Researcher: The site on this Actinomycetes 3-isopropylmalate dehydratase mixes greasy side chains with tyrosines and arginines. How does a minibinder cover the nonpolar surface while leaving those polar groups satisfied?

The target is: MSALRDYPPPPDVIRGRVAWIFGDDFDIDLVIGVENIKSYDADFLRSKVMREFDPTFADRVRPGDVIVGGRNFGYGHPHYPPMVALRDLGIAAVLAESFSPGFWRGETYNGMPLLTVPGISTGVTKGDNVAVDWRAATVRLDDGTELRGTPPSDRVRRVIEAGGSLKLLLAEHAHQPADQA

The starting binder, our first template, is: SIVEKVMRQYYVNWLFSDDGGNPVKAMKKAAKKAIKEAKDAGKLSDKDEKEVRKLFKKHVEIYKNFN

Predicted starting complex, target first:
């Protein structure tokens, strides 16, 4: 079960910095390299994450940080290990102009907040502090600027609050045997 | 419970899938594999298999209505 992570659900307000701003049509598999998309090993993923972009990325990221994308973020045939690599570092949300539908659905289903926020890719700079109210899909900057996106649906909110669709399902139908982990 | 363990194994199998064109098909294959392995190991009764299949169907329905 090493592939199965158990990330906590996000706080109501995600507070962190903009760790990176990607462009349009970004293929998330590039985060760890397309040859490396078959592993969920934490040390391996950390060793590969963002190497082609900034080899210091893993050491700089702090829990609560966010990444930013342009239009159609998650283009191509994305796999799950790249986002696991980012989430293991503490990346708490993805903010983008828009998402590839399959990427958005798959990663949101795993409990990651992927928020469509028009203007985000040009409205922030790497290193900016942000306060993200993921239920409202608002992003507040230090200067008081507030960017507004599309709030998640009730179904999406419930999945994110549970920490993922599997956790939601099991929590709703669980009996509580004494020895379950 | 064995039901929870099989559901978790199904999800792991799905995380390793490479069927980007048809996610529901990938879910079905992942669940079929997890159920078969548990049955072949003698760990999944008919009653527990019915419960696993019920939970799997609900998981797929959550995905299909996801917007």
């Amino acid at each position: 079960m090493s592939a199965l992570r158990d990330y906590p659900p996000p706080p109501d307000v995600i507070r962190g910095r903009v760790a990176w701003i990607f462009g349009d049509d970004f293929d998330i598999d590039l985060v760890i390299g397309v040859e490396n998309i078959k592993s969920y090993d934490a040390d391996f993923l950390r060793s590969k994450v963002m190497r082609e972009f900034d080899p210091t990325f893993a050491d700089r990221v702090r829990p609560g940080d966010v990444i930013v994308g342009g239009r159609n973020f998650g283009y191509g045939h994305p796999h799950y290990p790249p986002m696991v690599a980012l989430r293991d570092l503490g990346i708490a949300a993805v903010l983008a102009e828009s998402f590839s539908p399959g990427f958005w659905r798959g990663e949101t289903y795993n409990g990651m907040p992927l928020l469509t926020v028009p203007g985000i890719s040009t409205g922030v700079t790497k290193g900016d502090n942000v306060a993200v109210d993921w239920r409202a899909a608002t992003v507040r900057l230090d200067d008081g600027t507030e960017l507004r996106g599309t709030p998640p649906s009730d179904r999406v909110r419930r999945v994110i609050e549970a920490g993922g669709s599997l956790k939601l399902l099991l929590a709703e139908h669980a009996h509580q045997p004494a020895d379950q982990a | 419970s064995i039901v929870e363990k099989v559901m978790r194994q199904y999800y792991v199998n799905w995380l390793f899938s490479d069927d980007g064109g048809n996610p529901v098909k990938a879910m079905k294959k992942a669940a079929k594999k997890a159920i078969k392995e548990a049955k072949d190991a003698g760990k999944l009764s008919d009653k527990d298999e019915k419960e696993v299949r019920k939970l799997f169907k609900k998981h797929v329905e959550i995905y299909k209505n996801f917007n």

Modeller: All structures and outcomes here are computed rather than measured, and real binding may differ. Each mutant is compared with the template, the best design so far, and replaces it only by ranking higher.

Researcher: Binder Phe66 nestles among target Trp104, Arg105, Thr108, Tyr109, Arg155, Val156 and Val159. Is F66N a gain, loss or wash?

Modeller: A predicted loss. Asparagine only grazes target Tyr109 and Arg155, probably being too small and polar for this pocket.

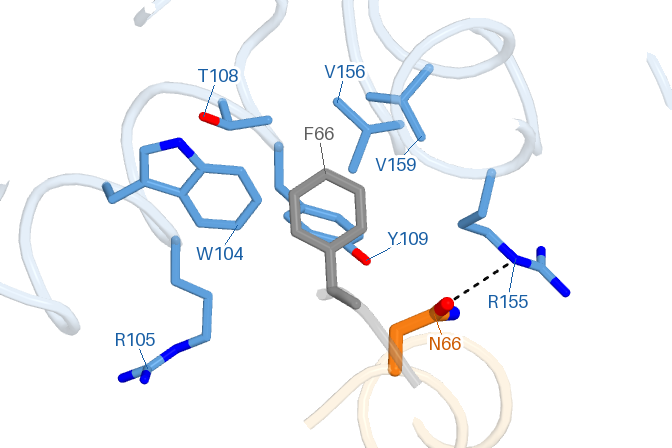
F66N, old side chain gray and new orange, with target residues including Trp104 and Tyr109 in blue. Throughout, dashed lines are the polar contacts of just the one model drawn; the text goes by what most predictions agree on, which may be fewer bonds.

Researcher: Binder Tyr11 touches target Leu4 and Leu166 and hydrogen-bonds to Asn110, while binder Asn65's backbone bonds to target Arg155. What happens with Y11L plus N65Q?

Modeller: Predicted binding weakens. Leucine keeps the nonpolar contacts and glutamine rests against target Arg155, but both hydrogen bonds disappear. Either loss could matter.

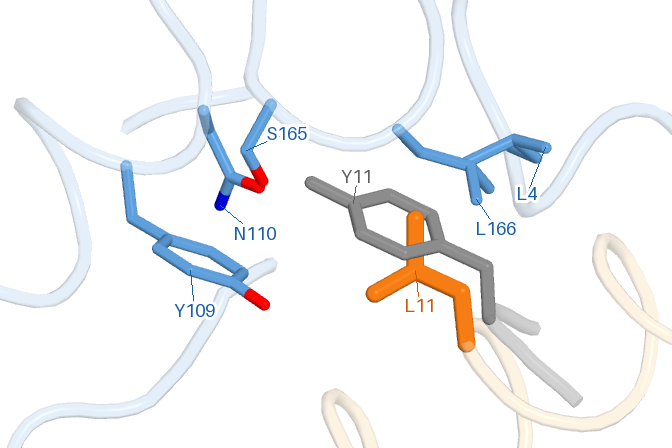
Y11L with target Leu4, Asn110 and Leu166.

Researcher: Binder Gly20, in a loop, hydrogen-bonds through its backbone to target His77. Does G20Q weaken or strengthen the grip?

Modeller: Neither, the modelled grip is essentially unchanged. Glutamine lies against that histidine instead, perhaps an even trade.

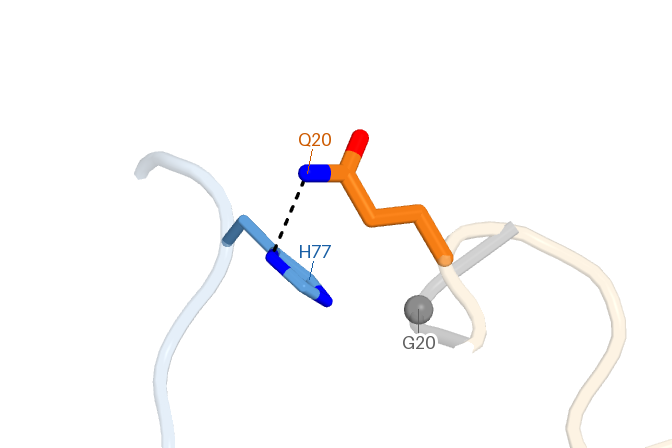
G20Q with target His77.

Researcher: Binder Glu4, in the first helix, touches target Leu170. Is E4Y beneficial, detrimental or neutral?

Modeller: Neutral, by prediction. Tyrosine adds hydrogen bonds to target His173 and the backbones of Leu170 and Ala174, which may merely replace bonds to water.

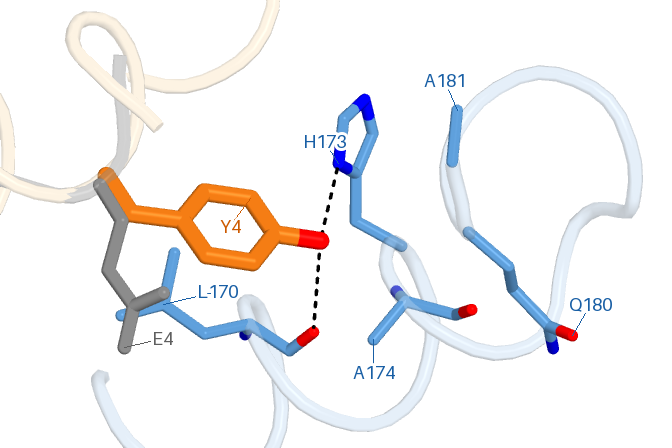
E4Y with target Leu170, His173 and Ala174.

Researcher: Binder Asn65 bonds to target Arg155, and binder Phe66 fills the pocket. Does N65D with F66Q hurt or help?

Modeller: It hurts predicted binding. Aspartate finds no lasting partner, glutamine holds only target Tyr109 and Arg155, and the binder shifts. Poorer pocket filling is plausible, though the swaps aren't separated.

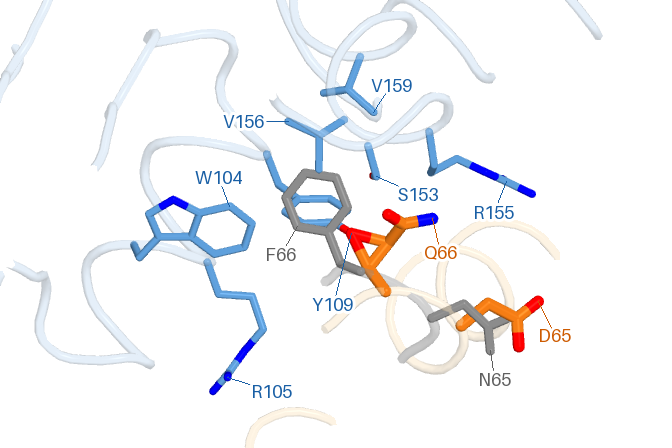
F66Q and N65D with target Trp104, Tyr109 and Arg155.

Researcher: Binder Ile62, in the third helix, leans on target Tyr109. Is the I62M mutant a weaker or stronger partner?

Modeller: Much stronger, the prediction says, and it becomes the template. Methionine still meets target Tyr109, which loses its contact with binder Met27 and a hydrogen bond from binder His59. The contacts don't explain the gain; perhaps a flexible, unbranched chain fits more comfortably.

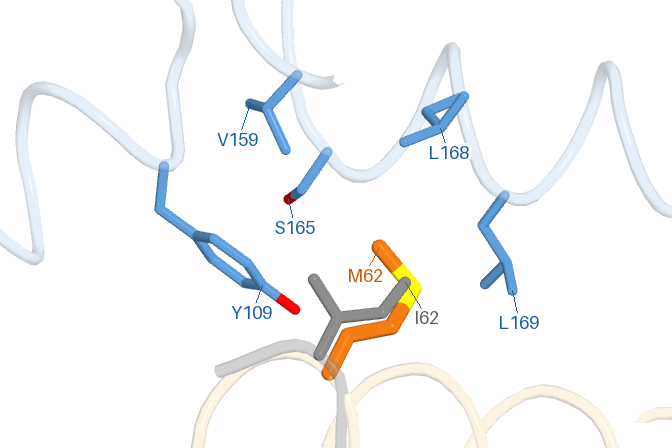
I62M with target Tyr109, Ser165 and Leu169.

Researcher: Binder Trp14 touches target Tyr109, and the binder's terminal Asn67 brushes target Trp104, Ser153 and Arg155. Quick check on W14F with N67Q: gain, loss or wash?

Modeller: A predicted gain, and both swaps join the template. Phenylalanine meets target Tyr80, glutamine stays loosely engaged, and binder Met7 picks up target Leu166 and Leu170. The first helix may sit better, but neither swap can take sole credit.

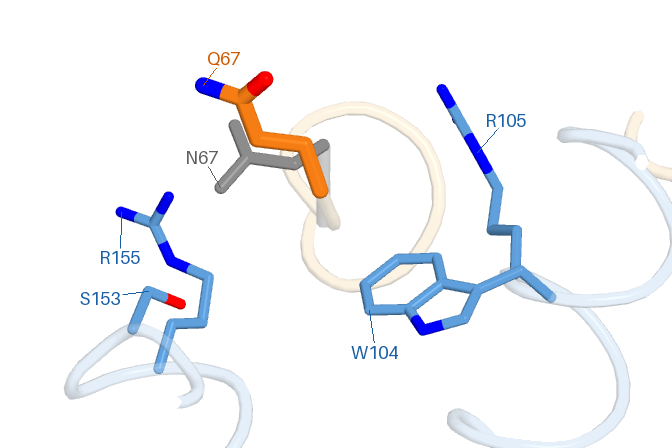
N67Q with target Trp104, Ser153 and Arg155.

Researcher: Binder Asp46 has no stable target partner, and binder Gln67 skims target Trp104 and Val156. What happens with D46K plus Q67D?

Modeller: Predicted binding is roughly unchanged. Lysine stays clear of the target, and the new aspartate hydrogen-bonds to target Ser153, possibly worth little at a mobile chain end.

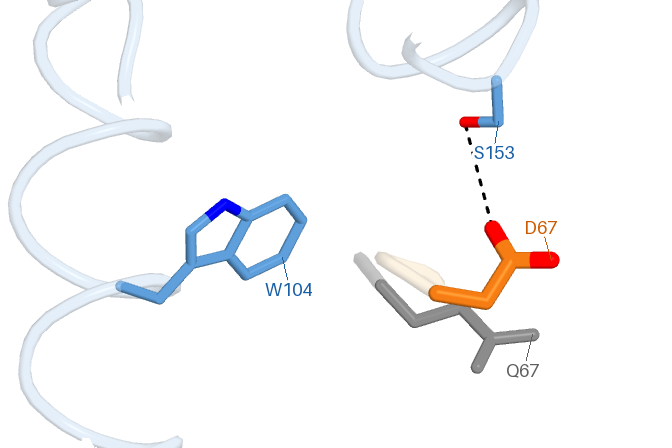
Q67D with target Trp104 and Ser153.

Researcher: Binder Leu15 sits against target Ala3, Leu4, Tyr40 and Tyr80, while binder Phe66 occupies its pocket. Does L15M with F66G loosen or tighten the grip?

Modeller: It loosens the modelled grip. Methionine keeps most of leucine's contacts, whereas glycine nearly empties the pocket, the likelier but unproven cause.

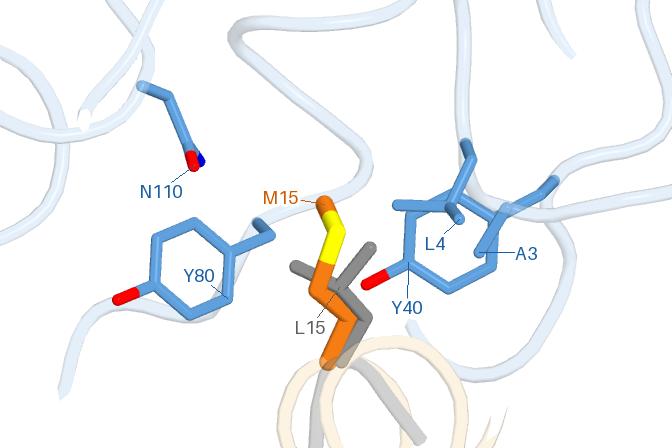
L15M with target Ala3, Leu4, Tyr40 and Tyr80.

Researcher: Binder Val12 touches target Met1 and Leu4. Which label suits V12Y: beneficial, detrimental or neutral?

Modeller: Detrimental, as computed. Tyrosine contacts target Ala3 and Leu4, but binder Tyr11, Leu15 and Phe16 each lose contact with one of them. The larger ring may crowd out its neighbours.

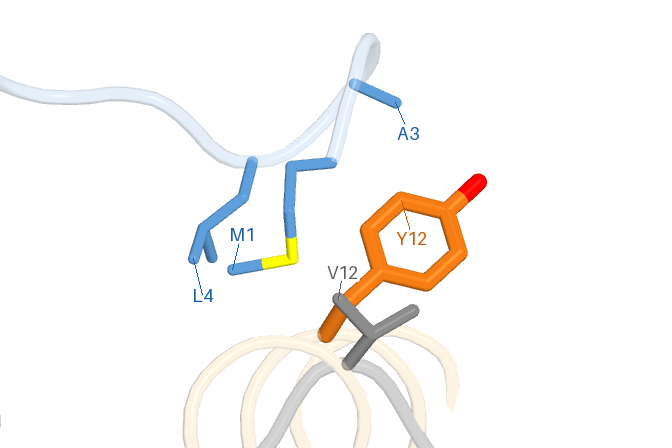
V12Y with target Met1, Ala3 and Leu4.

Researcher: Binder Phe14 rests on target Tyr80. Does F14K hurt or help?

Modeller: It hurts predicted binding badly. Lysine hydrogen-bonds to target Tyr80 and touches Tyr109, but partly burying a charge between those rings probably costs more than the bond returns.

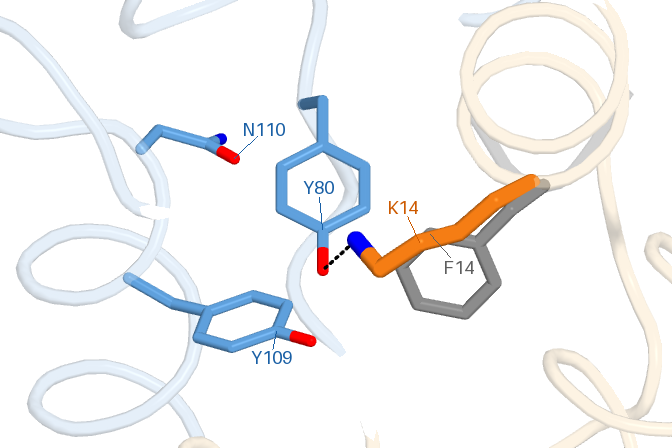
F14K with target Tyr80, Tyr109 and Asn110.

Researcher: Binder Tyr11 bonds to target Asn110, and binder Phe66 reaches across the pocket to target Arg155 and Val159. Does Y11H with F66L make a weaker or stronger partner?

Modeller: Weaker, it appears from the prediction. Histidine loses that bond, and leucine stays in the pocket without reaching those residues. Either replacement may be too short.

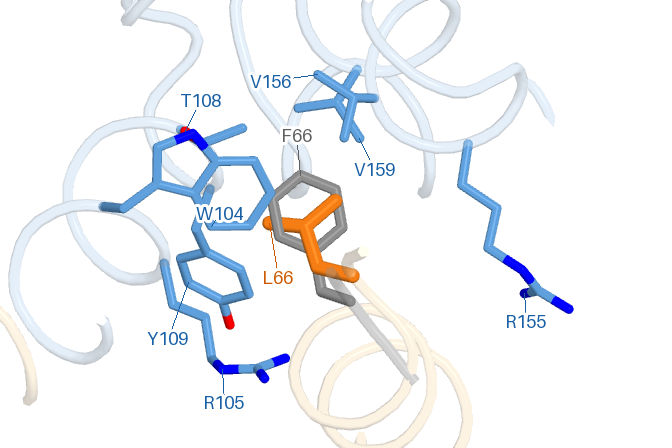
F66L with target Trp104, Tyr109, Arg155 and Val159.

Researcher: Binder Asp46, in the third helix, lies outside the interface. Is D46K alone a gain, loss or wash?

Modeller: A predicted wash. Lysine finds no steady partner either, which probably explains why reversing the charge matters so little.

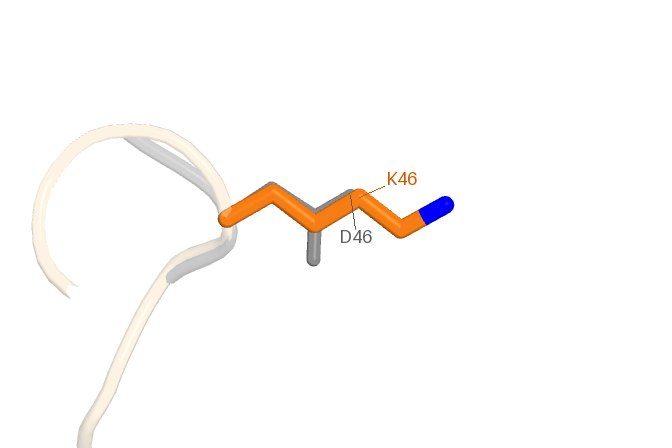
D46K, with no target residue near enough to draw.

Researcher: Binder Leu15 spans target Ala3, Leu4, Tyr40 and Tyr80. What happens with L15V?

Modeller: Predicted binding gets much weaker. Valine keeps the backbone hydrogen bond to target Tyr40 but no longer nestles against it or Ala3. Shorter reach is the likely reason, and valine also suits helices less well.

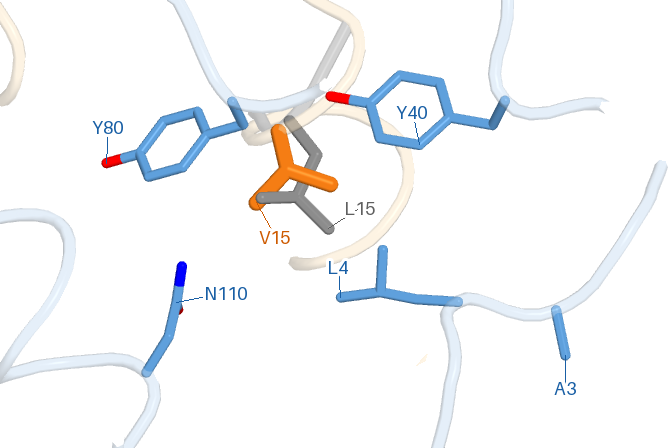
L15V with target Ala3, Leu4, Tyr40 and Tyr80.

Researcher: Binder Tyr11 contacts target Leu4, Asn110 and Leu166; binder Tyr63 contacts target Arg105 and Tyr109. Does Y11T with Y63L weaken or strengthen the grip?

Modeller: It greatly weakens the modelled grip. Threonine retains only target Leu166, and leucine only target Tyr109. Removing the rings probably leaves gaps, though each swap's share is unknown.

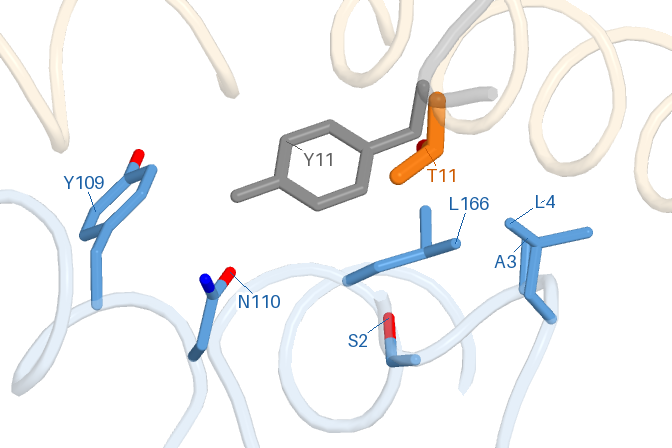
Y11T with target Leu4, Asn110 and Leu166.

Researcher: Binder Lys54 just brushes target Asp179. Is K54R beneficial, detrimental or neutral?

Modeller: Neutral, by prediction. Arginine only skims target Gln176, and exchanging one positive side chain for another at the rim presumably changes little.

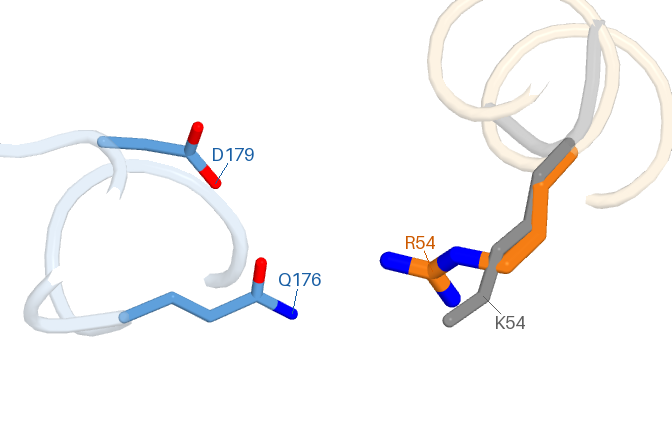
K54R with target Gln176 and Asp179.

Researcher: Binder Leu55 lies against target Leu169 and His173, and binder Asn65's backbone bonds to target Arg155. Does L55V with N65W hurt or help?

Modeller: It hurts predicted binding. Valine keeps the same partners, while tryptophan leans on the arginine without the hydrogen bond. That loss or a looser valine fit could be responsible.

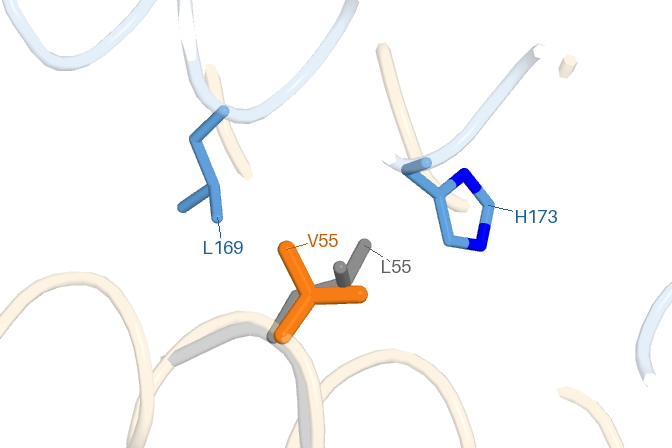
L55V with target Leu169 and His173.

Researcher: Which design ranks highest overall?

Modeller: The mutant carrying I62M, W14F and N67Q, predicted to be far better than the start: SIVEKVMRQYYVNFLFSDDGGNPVKAMKKAAKKAIKEAKDAGKLSDKDEKEVRKLFKKHVEMYKNFQ

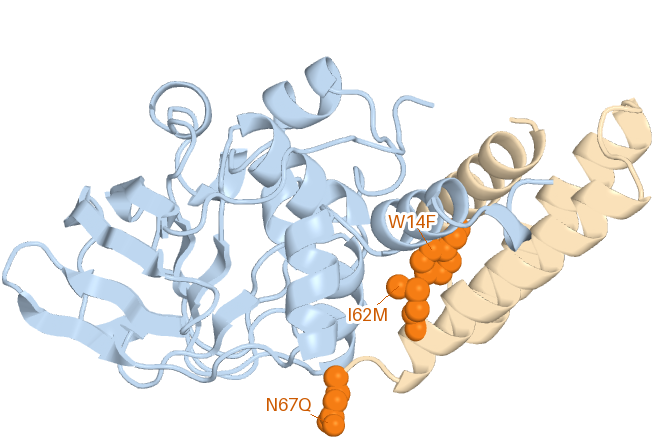
The final complex, target pale blue and binder pale orange, with the side chains changed by W14F, I62M and N67Q as orange spheres.

Researcher: What does this target want from a binder?

Modeller: The predictions favor well-fitted nonpolar and aromatic side chains. On the binder's first helix, that means leucine at 15 reaching target Tyr40, phenylalanine at 14 against target Tyr80, and compact valine at 12. Further along, they favor methionine at 62 against target Tyr109 and phenylalanine at 66 filling the pocket beside target Trp104. Binder Tyr11, Leu55, Tyr63 and Asn65 look worth keeping, though that evidence comes only from paired swaps.

They argue against lysine at binder position 14, a shorter chain at 15, a bulky ring at 12, and a small or polar residue at 66. Extra hydrogen bonds at the rim and a charge reversal outside the interface bring no clear predicted benefit.